# Mutating a minibinder against a betaproteobacterial nucleotidyl transferase domain protein

The target is a polymerase nucleotidyl transferase domain-containing protein from Betaproteobacteria.

Target sequence: MPKARSRKDANLRSHIAYLAARLMAEDGVADYGAAKQKAARQAGVQDGKLLPDNHEIEAALREYQSLYQAEDQPAQLRRMREVAVRVMREFNEFRPALVGSVLTGTATRFSDVNLHLFTDDSKALTLFLLNRRYRYEEGARRMRRGDTHVEVPQVLLEVEGVPVTMTVLDRDDERLAGRSREVEAQRARLADVEALLGTTPAP

Starting binder sequence: MNLAERIAELARRGEAEEFPEEFEREIASLPPEELLREFRGEFPIFVAYAEERGGSIKTFRFRLKFYLRQFFAEYRERRRR

The predicted pose of the binder on its target:
């Protein structure tokens, strides 16, 4: 089945479009054709059928300028971390942990605040949301659990304009996650996030 | 023009005060395969990000909504400068 090749080709086209957009935005390459050719050489690609068209490069350029040339990333990161603390305090009974780019400091304008909640009682969480009158949406994601994959629920919130995604895991997941040495398994409790902000309790 | 193309064009004008609510409804109603195909064409970096992080189509739409709000705000601010 050619899906593996098709996914590889699509990823390569997207990578070349990104490189071309970077050349145009940062190095002053004004011509799409010139940017495409230089990006292809940098990626080691000579097959023209694998190259993005000018529309794909233009889309990548617009997106690059929005995401990578924003001047206020440190302020946005701090704001996201403050939102994380507020939500973690509110949901404390569900043992929240911050994960992902807001924790590691690599968040961009398209990032959301990612929390894990650890509870064996998903109905208690639903009642909590309803009793507190949260406006929320329900999502899900697949996660690796041992040798298999499971679908776990997500709670999707907007807090002060910031997207917050809460992945709902059971208590066994918390115990097992705490023993992981993988970098992507990094997580922080409320006290750790407060330390990142360098704050005493704010007014 | 498809939905993603119409959204991108409106954002580039910088005249919208905020991301229009009717586009959120159109995003919610677009079948998943068409949604991904259209938005990969106009917002390839976002789609790559969202696919790497995983999640249901509902999670994808949620993230897309906030991404597009930021995208519109950036163009609006550029026009006001």
């Amino acid at each position: 089945m050619p899906k593996a090749r098709s996914r590889k080709d699509a990823n390569l086209r997207s990578h070349i479009a990104y490189l071309a957009a970077r050349l145009m935005a940062e190095d002053g390459v004004a011509d799409y054709g010139a940017a495409k050719q230089k990006a292809a050489r940098q990626a080691g690609v000579q097959d023209g059928k694998l190259l993005p068209d000018n529309h794909e490069i233009e889309a990548a350029l617009r997106e690059y300028q929005s995401l990578y040339q924003a001047e206020d990333q440190p302020a946005q990161l701090r704001r996201m971390r403050e939102v994380a603390v507020r939500v973690m305090r509110e949901f404390n009974e569900f043992r929240p942990a911050l994960v992902g780019s807001v924790l590691t400091g690599t968040a961009t304008r398209f990032s959301d605040v990612n929390l894990h909640l650890f509870t064996d009682d998903s109905k208690a969480l639903t009642l909590f949301l309803l009793n507190r009158r949260y406006r929320y949406e329900e999502g899900a994601r697949r996660m690796r659990r041992g040798d298999t994959h499971v679908e776990v629920p997500q709670v999707l919130l907007e807090v002060e304009g910031v997207p917050v995604t809460m992945t709902v895991l059971d208590r066994d997941d918390e115990r097992l996650a705490g023993r992981s040495r993988e970098v992507e398994a990094q997580r922080a409790r409320l006290a750790d996030v407060e330390a990142l902000l360098g704050t005493t309790p704010a007014p | 023009m498809n939905l993603a193309e119409r959204i991108a064009e409106l954002a580039r004008r910088g005249e919208a005060e905020e991301f229009p609510e009717e586009f959120e409804r159109e995003i919610a109603s677009l079948p998943p395969e068409e949604l991904l195909r259209e938005f990969r064409g106009e917002f390839p970096i976002f789609v790559a990000y969202a696919e790497e992080r995983g999640g249901s189509i509902k999670t994808f739409r949620f993230r897309l909504k906030f991404y597009l709000r930021q995208f519109f705000a950036e163009y609006r601010e550029r026009r006001r400068r």

All structures and outcomes here are computed predictions, and no binding has been measured.

## Helix 5 and the target's strands

The first mutant carries E5A and R69V, and it ranks lower than the starting design, which remains the reference. Binder position 5, in helix 1, has no lasting contact with the target before or after. R69, in helix 5, forms a salt bridge with target E158, which the short, uncharged valine cannot replace. The binder shifts, and its K65 trades target E137 for E158. The lost arginine bridge is the likelier cause, although neither mutation is tested alone.

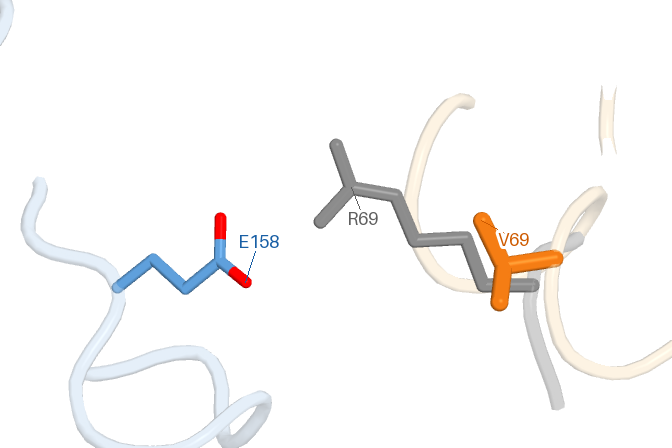
R69V is shown near target E158, with the old side chain gray, the new one orange and the target blue. In every panel, a dashed line is a polar contact in that particular model; only those that persist from model to model count as bonds in the text.

F66T comes out far behind in the prediction. In the reference, this helix 5 ring rests against target strand residues E158 and P163; with threonine, the binder cannot be placed reliably. A small polar side chain probably covers too little of that surface.

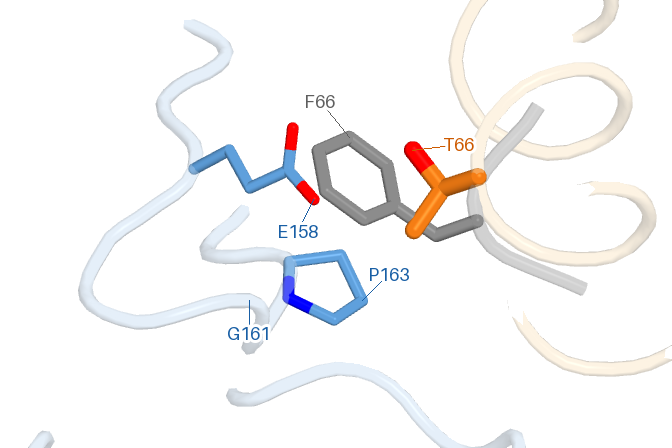
F66T is shown with target E158, G161 and P163.

## Helix 4 and the following loop

R12S with I45N ranks about level with the reference and is not kept. Binder position 12 makes no persistent contact either way. I45, in helix 4, lies against target E63 and L67, whereas in the shifted mutant N45 meets target V29 and hydrogen-bonds to K38. One set of contacts appears to compensate for the other.

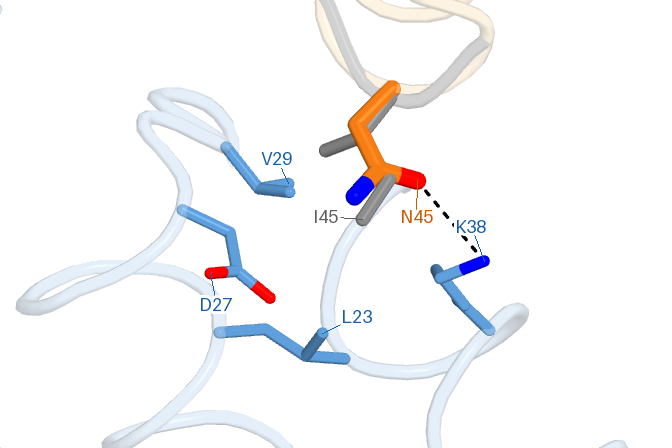
I45N is shown with target L23, D27, V29 and K38, the old binder laid onto the new pose.

G55L is predicted to strengthen binding and becomes the reference. Like the glycine, this loop leucine only grazes target A140 and R141. The binder shifts, however: its Y49 and R53 reach target D31, the latter through a salt bridge, and its G54 forms a backbone hydrogen bond with target R142. Replacing a flexible glycine may favor a loop shape that fits the target strand.

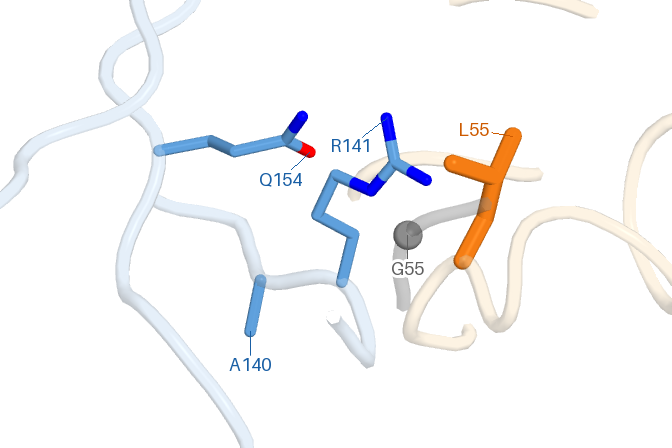
G55L is shown beside target A140, R141 and Q154.

## Aromatic residues of helix 5

F62G is computed to be strongly unfavorable. The binder's F62 covers target L156, L157 and P163, and without it no dependable binding arrangement emerges. Glycine presumably leaves this hydrophobic patch bare and may also loosen the helix.

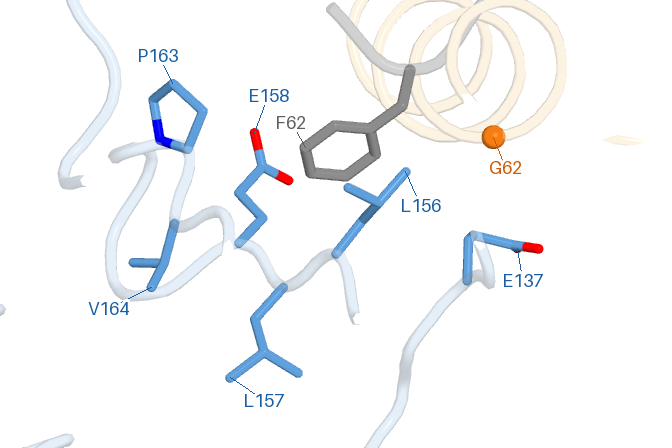
F62G is shown among target residues including L156, L157 and P163.

The mutant with E52K and F66R is expected to be a much weaker binder. E52K could in principle relieve repulsion from nearby target D31, but F66R removes the ring that lies on target E158 and P163, and the binder's placement becomes uncertain. The earlier F66T result points to the lost ring, leaving the effect of E52K unknown.

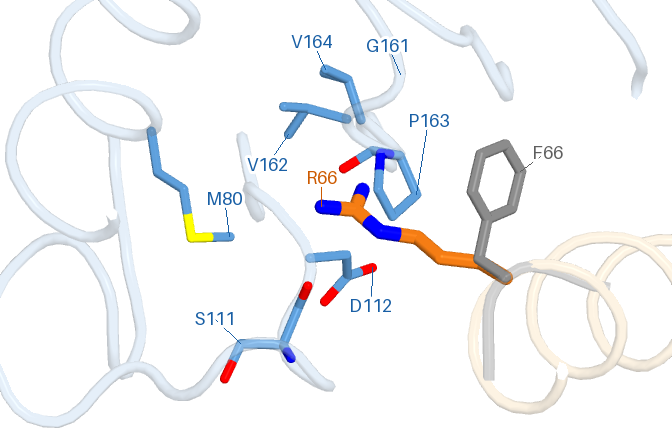
F66R is laid onto the earlier design's pose, near target D112, V162 and P163.

## Helix 5 and the target's loops

R63K together with E74K comes out ahead in the prediction, and both join G55L in the reference. Binder K63 keeps the arginine's salt bridge to target D112 and adds a hydrogen bond to T165. At binder position 74, glutamate pairs with target R109, whereas lysine bridges to target D27 and hydrogen-bonds to the backbone of E26. Both lysines thus find acidic partners, and the gain cannot be assigned to either alone.

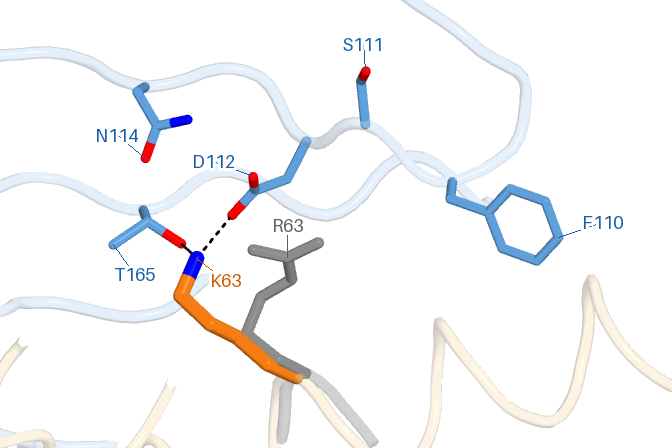
R63K is shown with target F110, D112, N114 and T165.

F71V ranks far lower. Both side chains make only glancing contact with target F110, so the contacts do not explain the drop. Valine branches close to the backbone and suits helices poorly, which may disturb helix 5 or its packing within the binder.

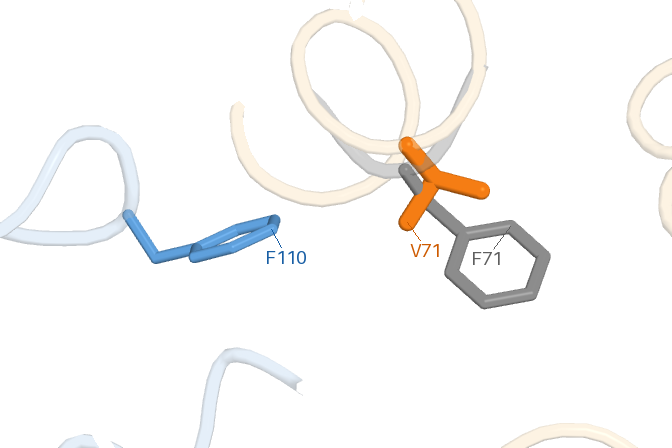
F71V is shown next to target F110.

Combining Q70N with K74E is predicted to weaken binding. Binder Q70 hydrogen-bonds to target R109 and leans on both R109 and F110; the shorter asparagine bonds to the R109 backbone and leans only on F110. Restoring glutamate at position 74 removes the links to target E26 and D27, and the binder shifts. Losing the positive charge beside these acids is a plausible cause, though Q70N may contribute.

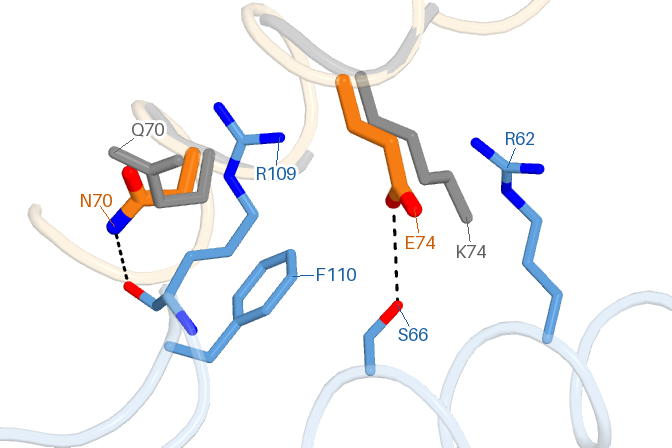
Q70N and K74E are shown with target R62, S66, R109 and F110, the old binder laid onto the new pose.

## The strand around target A140

T59H comes out far behind in the prediction. Binder T59, early in helix 5, hydrogen-bonds to target Q154 and the backbone of A140 while touching L156. Histidine retains the Q154 and L156 contacts but loses the A140 bond, and the shifted binder also loses the bond from its K63 to target T165. The ring is probably too bulky for such a close approach to the strand.

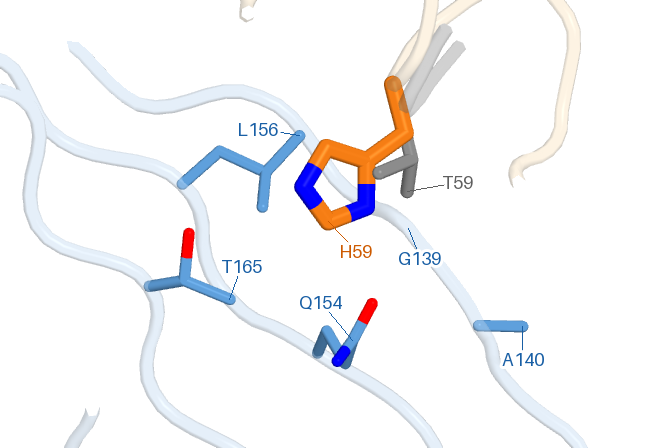
T59H is shown with target A140, Q154, L156 and T165.

The pair S56Q and Y67T is computed to be highly unfavorable. In the binder's loop, glutamine keeps the backbone pairing with target A140 but gives up serine's additional bond to that backbone, reaching target E151 instead. At binder position 67, threonine still touches target F110 but lacks tyrosine's contact with G28 and its bond to the D27 backbone. Hydrogen bonds to target R142 and Q154 also disappear. Either mutation, or both, could be responsible.

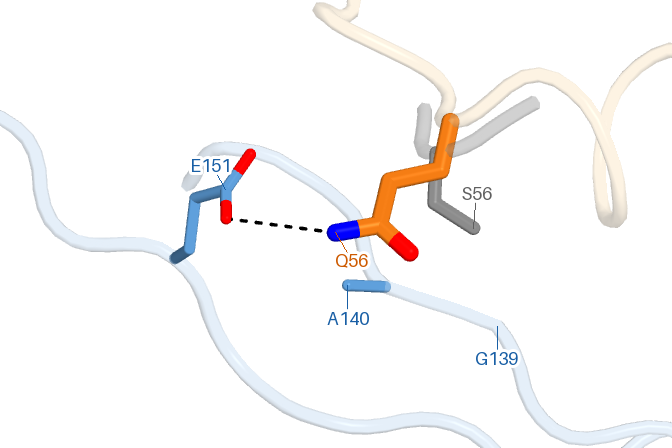
S56Q is shown with target G139, A140 and E151.

## Along the length of helix 5

Q70A leaves the ranking essentially unchanged and is not carried forward. Alanine loses the hydrogen bond to target R109 but still sits against R109 and F110, while binder K65 gains a bridge to target E158. The glutamine's bond therefore seems dispensable, which suggests, without proving, that K74E matters more in the earlier Q70N and K74E pair.

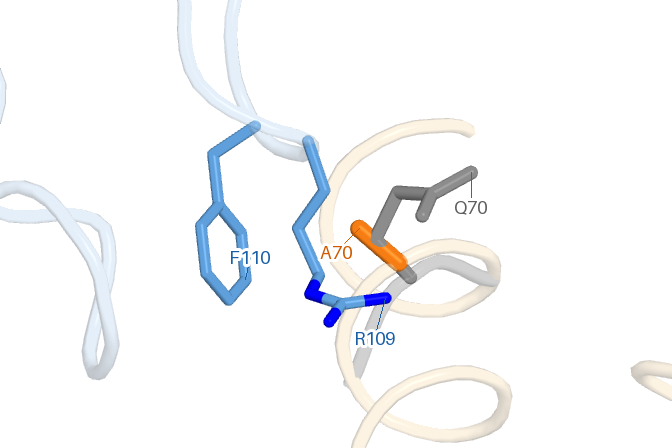
Q70A is shown beside target R109 and F110.

K65R also comes out about even in the prediction, so lysine stays. The lysine only brushes target E158, whereas arginine forms a salt bridge with target E137. An added ion pair may bring little when its charges are already well accommodated by water.

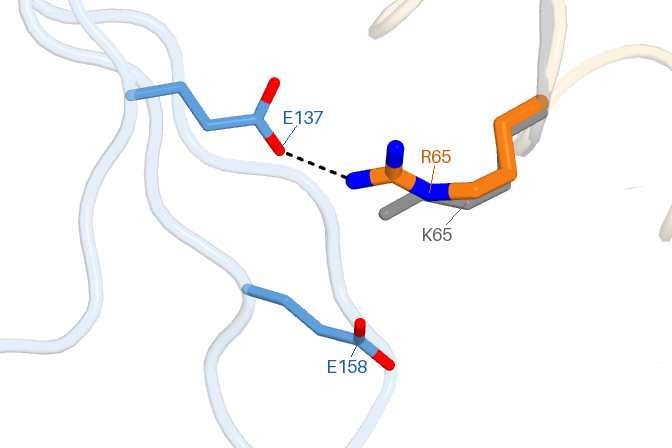
K65R is shown with target E137 and E158.

T59S with F66V is expected to give a far weaker binder, and no reliable complex is predicted. Serine retains a hydroxyl but lacks threonine's methyl group, which may help it rest on target L156. Valine is hydrophobic but much smaller than the ring that covers target E158 and P163. The result agrees with the other position 66 mutants, although T59S may share the responsibility.

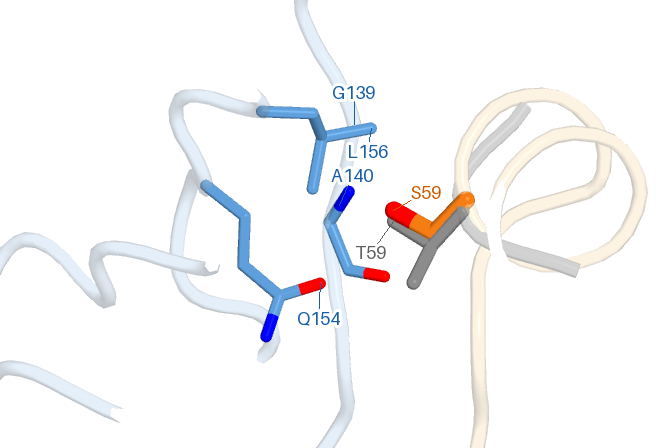
T59S is laid onto the earlier design's pose, with target G139, A140, Q154 and L156.

F71L ranks higher and enters the reference. Leucine, like phenylalanine, scarcely reaches target F110. Elsewhere, binder K74 gains contact with target E26, and binder Y67 loses contact with target G28. These small changes do not clearly explain the gain. Leucine favors helices more than phenylalanine or valine does, so better support for helix 5 would fit both results at this position.

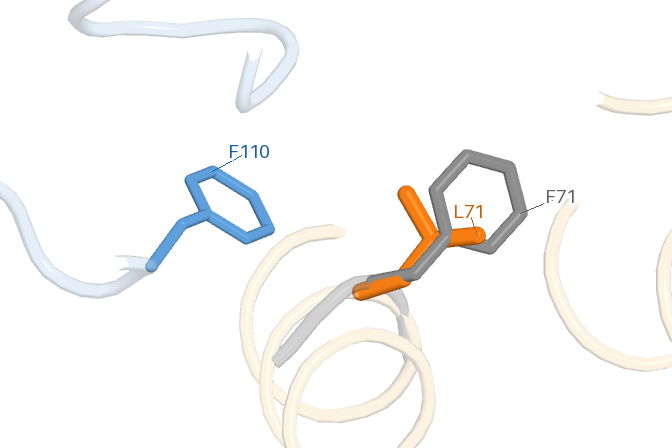
F71L is shown next to target F110.

G14S with F66V is predicted to weaken binding greatly, leaving the binder without a well-defined position on the target. Its G14 lies in a loop with no regular target contact, so the likelier cause is again the ring lost from target E158 and P163. An effect of serine on the binder's fold cannot be excluded.

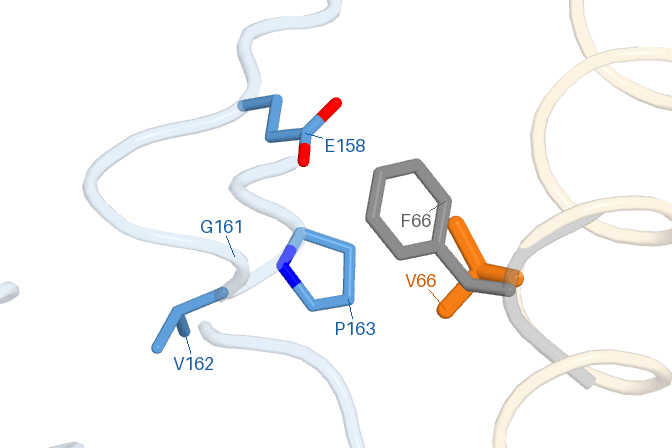
F66V is laid onto the earlier design's pose, with target E158, G161, V162 and P163.

## The whole interface

The best design in the series carries G55L, R63K, F71L and E74K. It ranks far higher than the start, and its interface is predicted with confidence.

Final binder sequence: MNLAERIAELARRGEAEEFPEEFEREIASLPPEELLREFRGEFPIFVAYAEERGLSIKTFRFKLKFYLRQLFAKYRERRRR

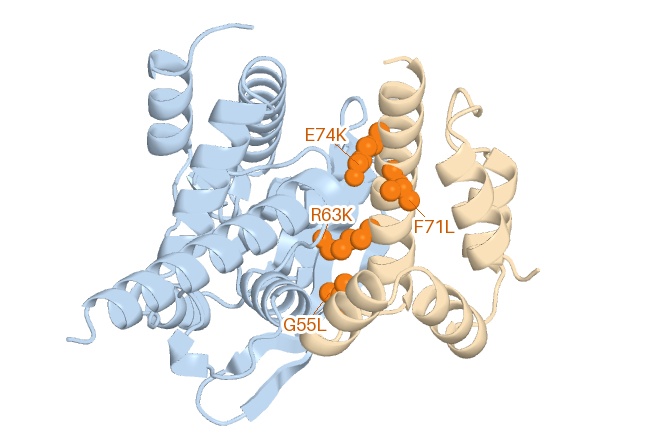
The final complex is shown with the target pale blue, the binder pale orange and the side chains that differ from the start as orange spheres.

The predictions favor a binder with large hydrophobic rings, F62 and F66, over the target strand surface formed by L156, L157, E158 and P163. Beside them, they favor small hydroxyl-bearing residues that bond to the backbone of target A140: T59 and, less certainly, S56. Binder Y67, which spans target D27 and F110, is also worth retaining, although it is only changed together with S56.

Around this center, the favored design places positive side chains against target acids: K63 with D112, R69 with E158, and K74 with E26 and D27. The evidence for each comes from paired mutations. Leucine is favored at binder positions 55 and 71, probably for its effect on the binder's shape, while position 65 tolerates arginine and position 70 tolerates alanine.

The predictions argue against small or charged replacements for the ring at binder position 66, glycine at 62, a bulky residue such as histidine at 59, and valine at 71, even though that last position hardly meets the target.